Designing a nanobody against a DUF2442 domain protein

How does a binder grip a surface where exposed backbone, charged side chains and hydrophobic patches lie side by side? Polar groups that give up water need new partners, while nonpolar ones need a close fit. That is the problem posed by this site on the DUF2442 domain-containing protein of a Planctomycetaceae bacterium.

Target sequence: MSTLTLANSPTAVEVRISDDTLTVTLADGRVVSVPISWYPRLSHALPQHRSIWEFIGRGHGIHWPELDEDISVENLLLGQPSGEGARSFSRWKQWYREKLIEQDAAANGGPAPPPGNSGVTAGTPSVS

Starting nanobody: EVQLVESGGGLVQAGGSLRLSCVASGIFYLSKVLAWYRQPPGNERDWVATINGRSPNYADSVKGRFTVSRDNAKNTLYLQMNSLEPEDTATYYCWDESTKIWGQGTLVTVSS

Folding the sequences together gives this model.
Amino acid sequence: MSTLTLANSPTAVEVRISDDTLTVTLADGRVVSVPISWYPRLSHALPQHRSIWEFIGRGHGIHWPELDEDISVENLLLGQPSGEGARSFSRWKQWYREKLIEQDAAANGGPAPPPGNSGVTAGTPSVS
Amino acid sequence: EVQLVESGGGLVQAGGSLRLSCVASGIFYLSKVLAWYRQPPGNERDWVATINGRSPNYADSVKGRFTVSRDNAKNTLYLQMNSLEPEDTATYYCWDESTKIWGQGTLVTVSS
Repeated sequence: MSTLTLANSPTAVEVRISDDTLTVTLADGRVVSVPISWYPRLSHALPQHRSIWEFIGRGHGIHWPELDEDISVENLLLGQPSGEGARSFSRWKQWYREKLIEQDAAANGGPAPPPGNSGVTAGTPSVS
Repeated sequence: EVQLVESGGGLVQAGGSLRLSCVASGIFYLSKVLAWYRQPPGNERDWVATINGRSPNYADSVKGRFTVSRDNAKNTLYLQMNSLEPEDTATYYCWDESTKIWGQGTLVTVSS
């Protein structure tokens, strides 16, 4: 089986994510869509966490900071889904569950620290 | 001292529309990733929508009714809310991902 090597690998300039599909627009005008099921972490994640992503490697990769997930643009072009095994995914699911519990406690467990330097608590307009 | 300021909330009848705005005070520029959250009375804060560059994402409960957008020239984040329902009643907050700054909130009340 031959391995394709991309000369001047293009960079991503736009990402769109739905419940079913990851779509990446490249700087050279190509658009690549793959099933989100190729990436177990993205499929499992809450939509708000999937919506928070950043380009890495000057657009050669995409990182989801809330999910600790990286996807290579080259691998998307080569049609390569996640290689994550069942044991690794189980450990990640446990980590993500604990992260969600901690985030929920911080947001809802009494006065949250104000965002930035304000005295305003999360979820109220008034200063407590 | 830098704050995000929401506006456009108010009382509206079910089926109505409102447009919320969020601007930063002073010369602070809104980041690439911005979001709207809401907190219904007596409940937890819920995610509503994110705009990441030009890419919007929505909670299922608002898909098709709400539209998040931004105007970089005006340094403003918007939430257009159509076909409002009583369960949309909440205080709406904007959030800037890079600074982790929350707005102070704007109350939306939807009467039946």

Residues are numbered sequentially along each chain, not by an antibody scheme. Each mutant is built on and compared with the current lead, the best design so far. Every structure, gain, loss and neutral result here is a computational estimate rather than a measurement.

1. What happens on changing proline 56 to aspartate in CDR2, the binder's second recognition loop? The modelled interaction gets stronger, and this mutant becomes the current lead. Proline only grazes the target's Arg16, whereas aspartate forms a salt bridge with it as the binder shifts. Pairing opposite charges probably explains the gain.

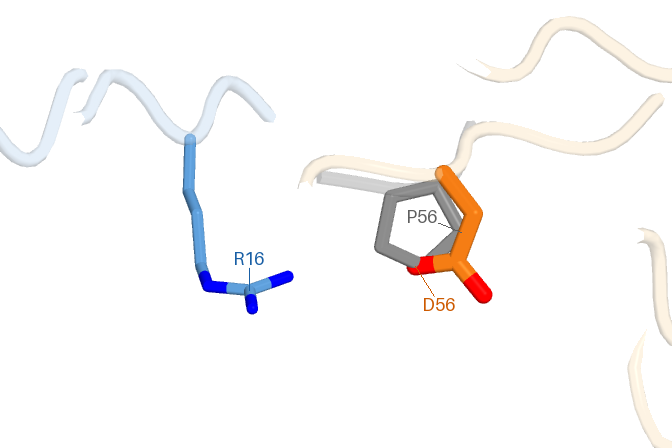
Proline 56 to aspartate beside target Arg16, with the old side chain gray, the new one orange and the target blue. The close-ups each come from a single predicted structure, whose polar contacts are dashed; the text follows the consensus of the predictions, so the two can differ.

2. How does tyrosine 29 to arginine, in CDR1, fare? The modelled interaction gets far weaker, so tyrosine stays. The mutant cannot be placed reliably, yet Tyr29 has no lasting contact with the target, so the contacts do not explain the loss.

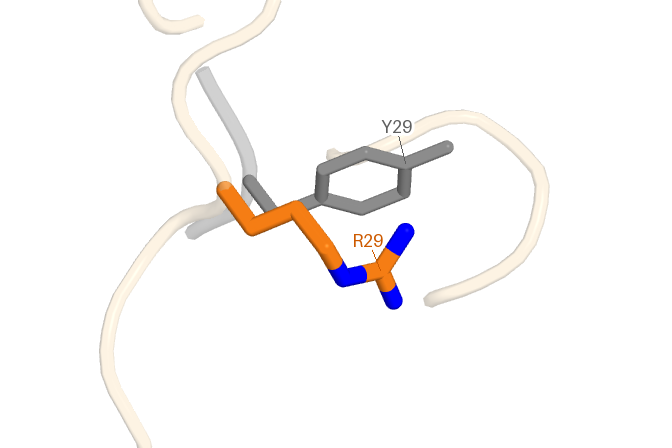
Tyrosine 29 to arginine, with no target residue near enough to draw.

3. What about asparagine 52 to leucine, in CDR2? This greatly weakens the modelled interaction and is dropped. Asn52 hydrogen-bonds to the backbone of target Ser51 and Trp53 and rests against Trp53. Leucine is similar in size but lacks the amide, which may be why no dependable binding arrangement emerges.

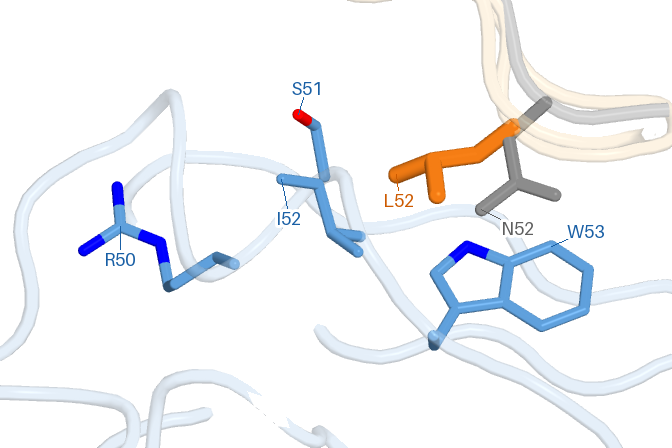
Asparagine 52 to leucine, overlaid on the earlier pose near target Ser51, Ile52 and Trp53.

4. Which way does asparagine 57 to phenylalanine, also in CDR2, move the prediction? The modelled interaction becomes much weaker, and the current lead stands. Asn57 hydrogen-bonds to the backbone of the target's Ile17 and touches its Ser51. Phenylalanine instead meets target Ile56, His60, Gly61 and Ser72, with the binder docked differently. The original site apparently suits a small polar group better than a ring.

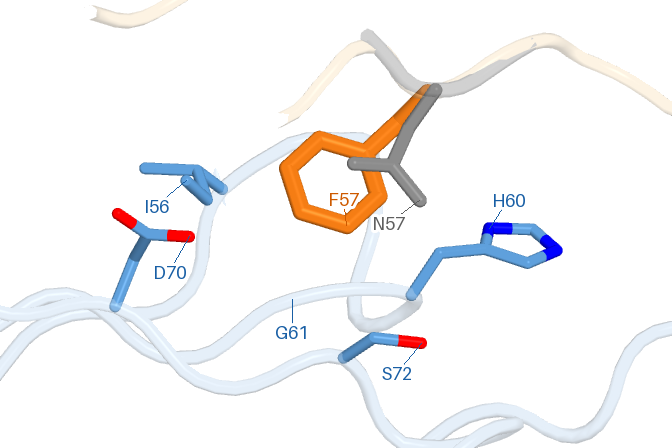
Asparagine 57 to phenylalanine near target Ile56, His60, Gly61 and Ser72, with the old binder overlaid on the new pose.

5. What follows from changing asparagine 52 to serine? A far weaker modelled interaction results, so asparagine remains. The bonds to the backbone of target Ser51 and Trp53 give way to an uncertain placement. Serine can hydrogen-bond, but its short hydroxyl probably cannot match the reach and geometry of an amide.

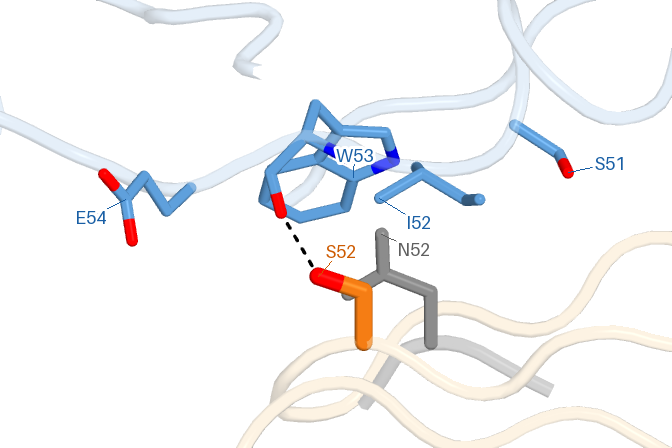
Asparagine 52 to serine beside target Ser51, Ile52, Trp53 and Glu54.

6. How does CDR2 respond to threonine 50 to leucine? The modelled interaction weakens sharply, and the substitution is discarded. Thr50 lies against target Ser51 and hydrogen-bonds to it, while the mutant has no well-defined docking. Leucine removes the hydroxyl and adds bulk, and either could spoil a close polar fit.

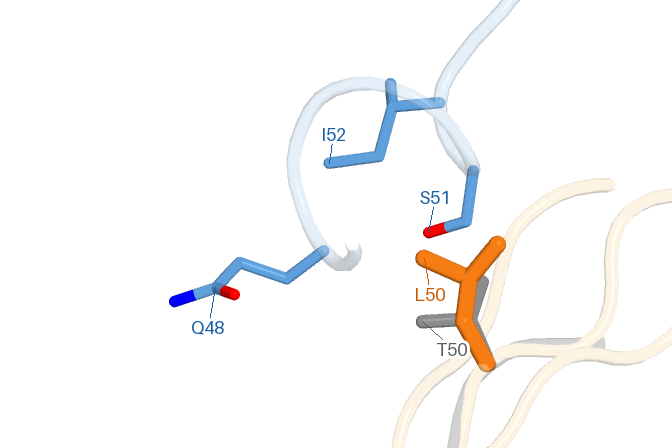
Threonine 50 to leucine, overlaid on the earlier pose near target Gln48, Ser51 and Ile52.

7. What if valine 33 to arginine, in CDR1, accompanies asparagine 57 to tyrosine? Together they make the modelled interaction far weaker, and neither is kept. The binder adopts a different pose, in which position 33 leaves target Ile52 for a salt bridge with target Glu54 and contact with His63. Position 57 trades target Ile17 and Ser51 for Ile56, His60, Gly61 and Ser72. The resemblance to the phenylalanine mutant casts suspicion on the ring, but neither substitution is tested alone.

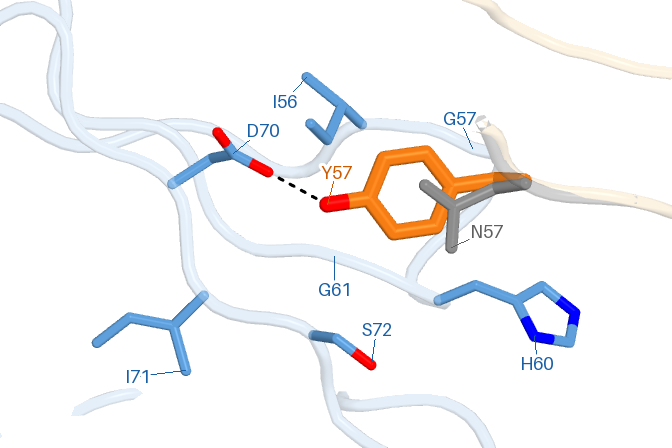
Asparagine 57 to tyrosine near target Ile56, His60, Gly61 and Ser72, with the old binder overlaid on the new pose.

8. What does serine 55 to leucine do in CDR2? It leaves the modelled interaction much weaker and is set aside. Ser55 hydrogen-bonds to the backbone of Val15, in a target strand, whereas the mutant finds no convincing position. The lost bond or leucine's shape could be responsible, and this mutant cannot separate them.

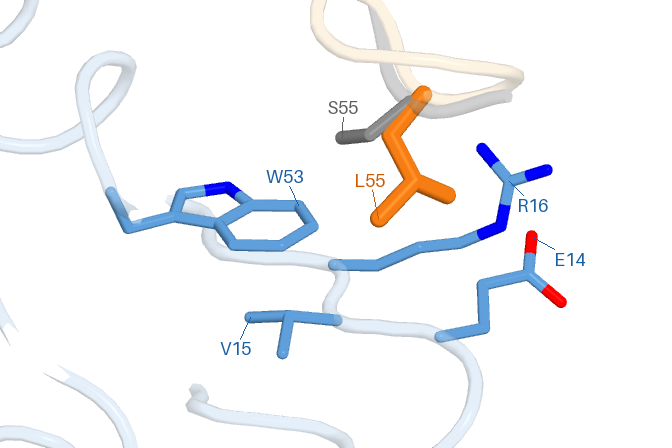
Serine 55 to leucine, overlaid on the earlier pose near target Glu14, Val15, Arg16 and Trp53.

9. How about glutamate 97 to tyrosine, in CDR3? The modelled interaction strengthens, and Tyr97 joins Asp56 in the current lead. Glutamate touches target Ile52. With a shift in pose, tyrosine keeps that contact, extends to Pro65 and Glu66 in a target loop, and hydrogen-bonds to Glu66. A neutral ring with a polar tip plausibly suits this partly hydrophobic, partly acidic patch better than a negative charge does.

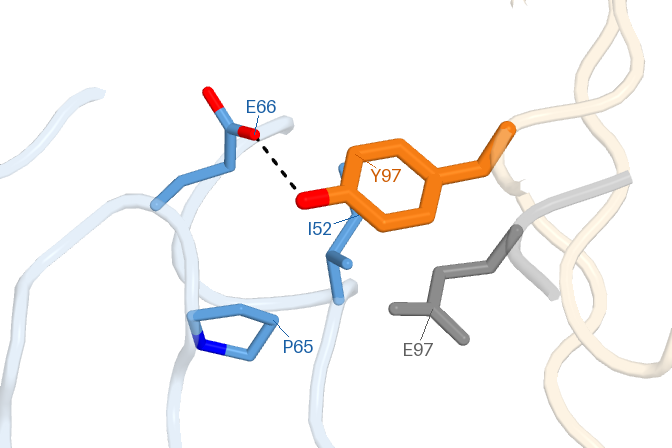
Glutamate 97 to tyrosine beside target Ile52, Pro65 and Glu66.

10. What is the effect of asparagine 52 to tyrosine? The modelled interaction is far weaker, and Asn52 is retained. No trustworthy arrangement replaces the one linking it to target Ser51 and Trp53. Tyrosine's hydroxyl sits at the end of a large ring, probably too far out to stand in for the amide.

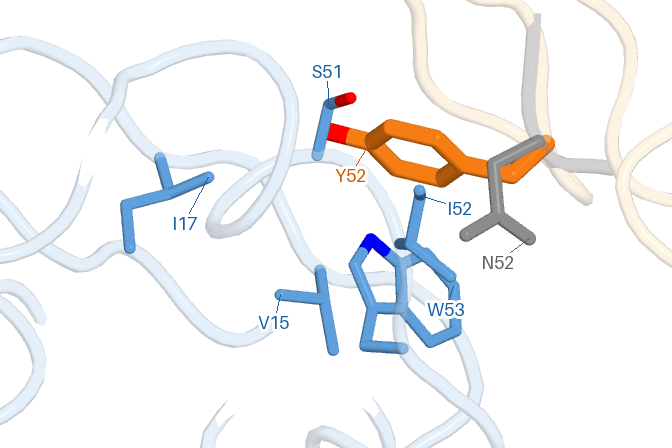
Asparagine 52 to tyrosine, overlaid on the earlier pose near target Val15, Ile17, Ser51 and Trp53.

11. What comes of pairing lysine 32 to glutamine, in CDR1, with serine 55 to valine? The pair gives a stronger modelled interaction, and both enter the current lead. Lys32 only brushes target Trp53, and Gln32 has no regular partner. As the pose shifts, position 55 exchanges its backbone hydrogen bond for close contact with target Glu14, Val15, Arg16 and Trp53. That bond therefore seems dispensable, and compact valine may fit where the longer leucine does not. Still, the gain cannot be assigned to either substitution alone.

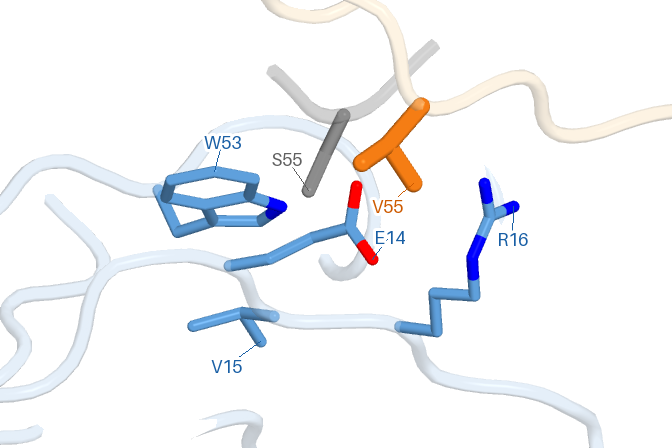
Serine 55 to valine beside target Glu14, Val15, Arg16 and Trp53.

12. Where does isoleucine 101 to tyrosine, in CDR3, take the design? The modelled interaction stays about the same, so the current lead is unchanged. The pose shifts, but neither side chain engages the target consistently, which fits a position outside the working interface.

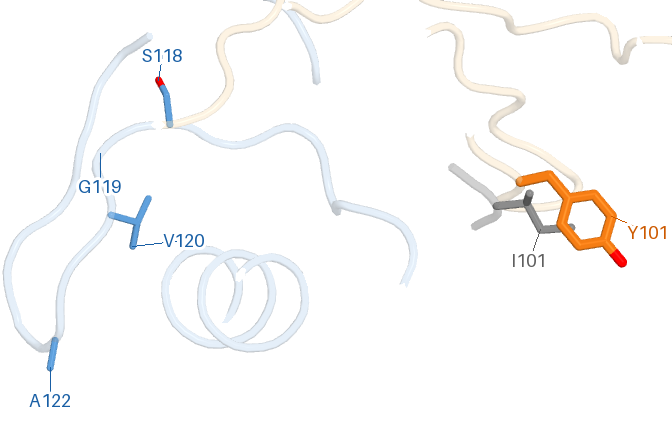
Isoleucine 101 to tyrosine near target Ser118, Gly119, Val120 and Ala122.

13. How does tyrosine 29 to arginine behave in the updated lead? Once again the modelled interaction gets far weaker, and tyrosine stays. This time the binder shifts, with neither residue in sustained contact with the target. Tyr29 might support the shape of CDR1, but the contacts offer no explanation.

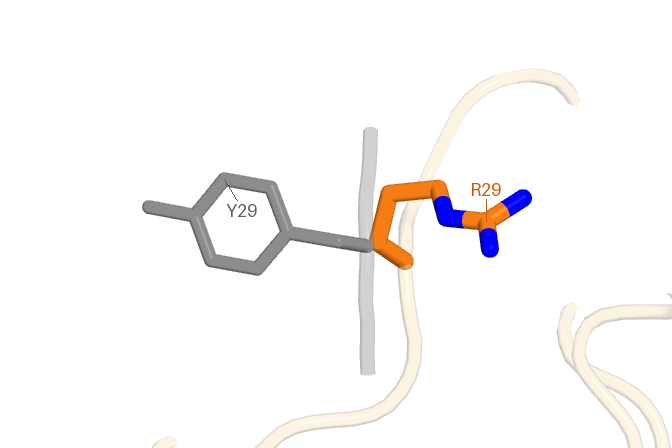
Tyrosine 29 to arginine, with no target residue within drawing range.

14. What results from aspartate 56 to proline together with tyrosine 97 to glutamate? The modelled interaction gets weaker, so neither reversal is adopted. The salt bridge to target Arg16 disappears. Glu97 still touches target Ile52, but loses the ring's other contacts and brings its negative charge near target Glu66. In the shifted pose, binder Tyr93 gains contact with target Pro113, evidently without making up the difference. The result agrees with the earlier single substitutions, though it does not apportion the loss.

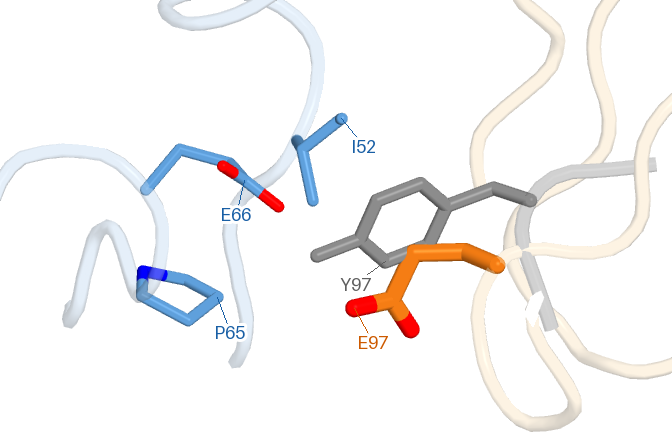
Tyrosine 97 to glutamate beside target Ile52, Pro65 and Glu66.

15. What happens with tryptophan 95 to serine, in CDR3? There is little change in the modelled interaction, and the current lead keeps tryptophan. Trp95 touches target Ile52 in the starting design but has no persistent contact by this stage, and neither does serine in its shifted pose. A residue's role can change as the interface around it changes.

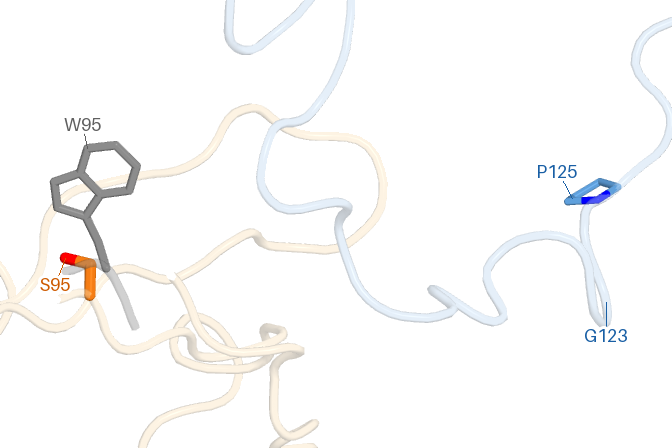
Tryptophan 95 to serine near target Gly123 and Pro125.

16. How do asparagine 52 to isoleucine and tyrosine 97 to phenylalanine fare together? The modelled interaction becomes much weaker, and both are dropped. Isoleucine cannot make the side-chain bonds to target Ser51 and Trp53, phenylalanine lacks the hydroxyl for target Glu66, and the docking is unresolved. Other mutants suggest that losing Asn52 would suffice, so the value of the hydroxyl remains unknown.

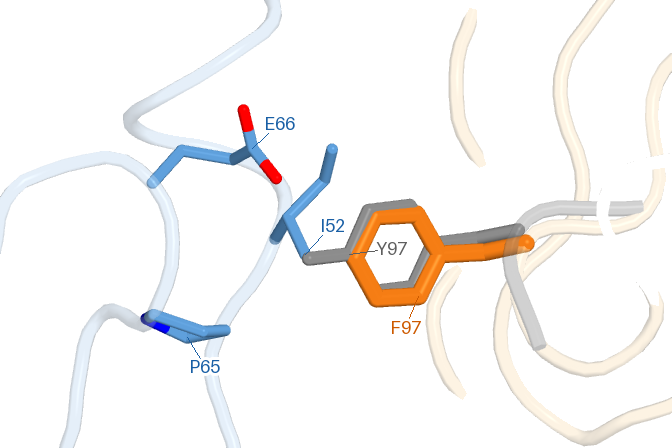
Tyrosine 97 to phenylalanine, overlaid on the earlier pose near target Ile52, Pro65 and Glu66.

17. What does asparagine 52 to glycine bring? It makes the modelled interaction far weaker and is not kept. No side chain remains to reach target Ser51 and Trp53, and the binder's placement is uncertain. Since glycine adds no bulk, the missing amide, rather than crowding alone, is the likeliest common cause of the losses here.

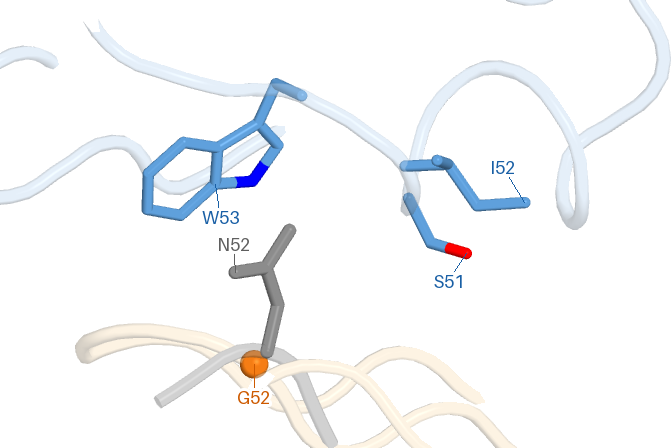
Asparagine 52 to glycine, overlaid on the earlier pose near target Ser51, Ile52 and Trp53.

The best design overall is mutant 11, with a confidently predicted interface and a far stronger modelled interaction than the start. It carries lysine 32 to glutamine, serine 55 to valine, proline 56 to aspartate and glutamate 97 to tyrosine.

Final nanobody: EVQLVESGGGLVQAGGSLRLSCVASGIFYLSQVLAWYRQPPGNERDWVATINGRVDNYADSVKGRFTVSRDNAKNTLYLQMNSLEPEDTATYYCWDYSTKIWGQGTLVTVSS

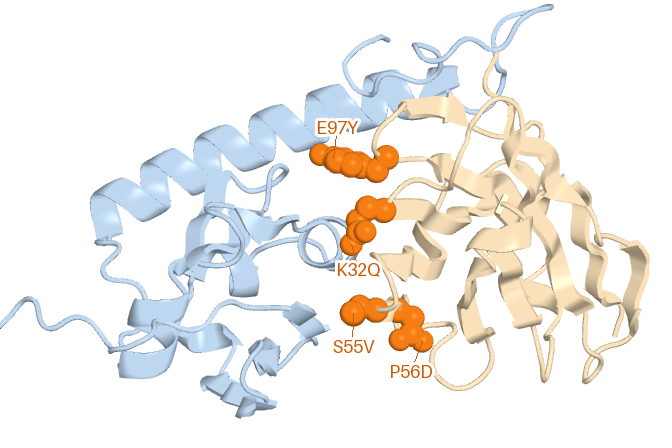
The final complex, with the target pale blue, the binder pale orange and side chains that differ from the start as orange spheres.

The predictions favor a binder anchored by small polar side chains in CDR2: Thr50 for target Ser51, Asn52 for the backbone of target Ser51 and Trp53, and Asn57 for the backbone of target Ile17. Around these, they favor an acid at 56 facing target Arg16 and a tyrosine at 97 against target Ile52, Pro65 and Glu66. Compact valine appears to suit 55, although it is tested only alongside Gln32. In the framework, Trp47 touches target Pro47 and Gln48, and Arg45 and Tyr93 touch target Pro111, but their importance is untested.

The predictions disfavor every tested replacement of binder Asn52, aromatic rings at 57, leucine at 50 or 55, glutamate at 97 and arginine at 29. Overall, they favor preserving the polar core and adding complementary charge and shape around it.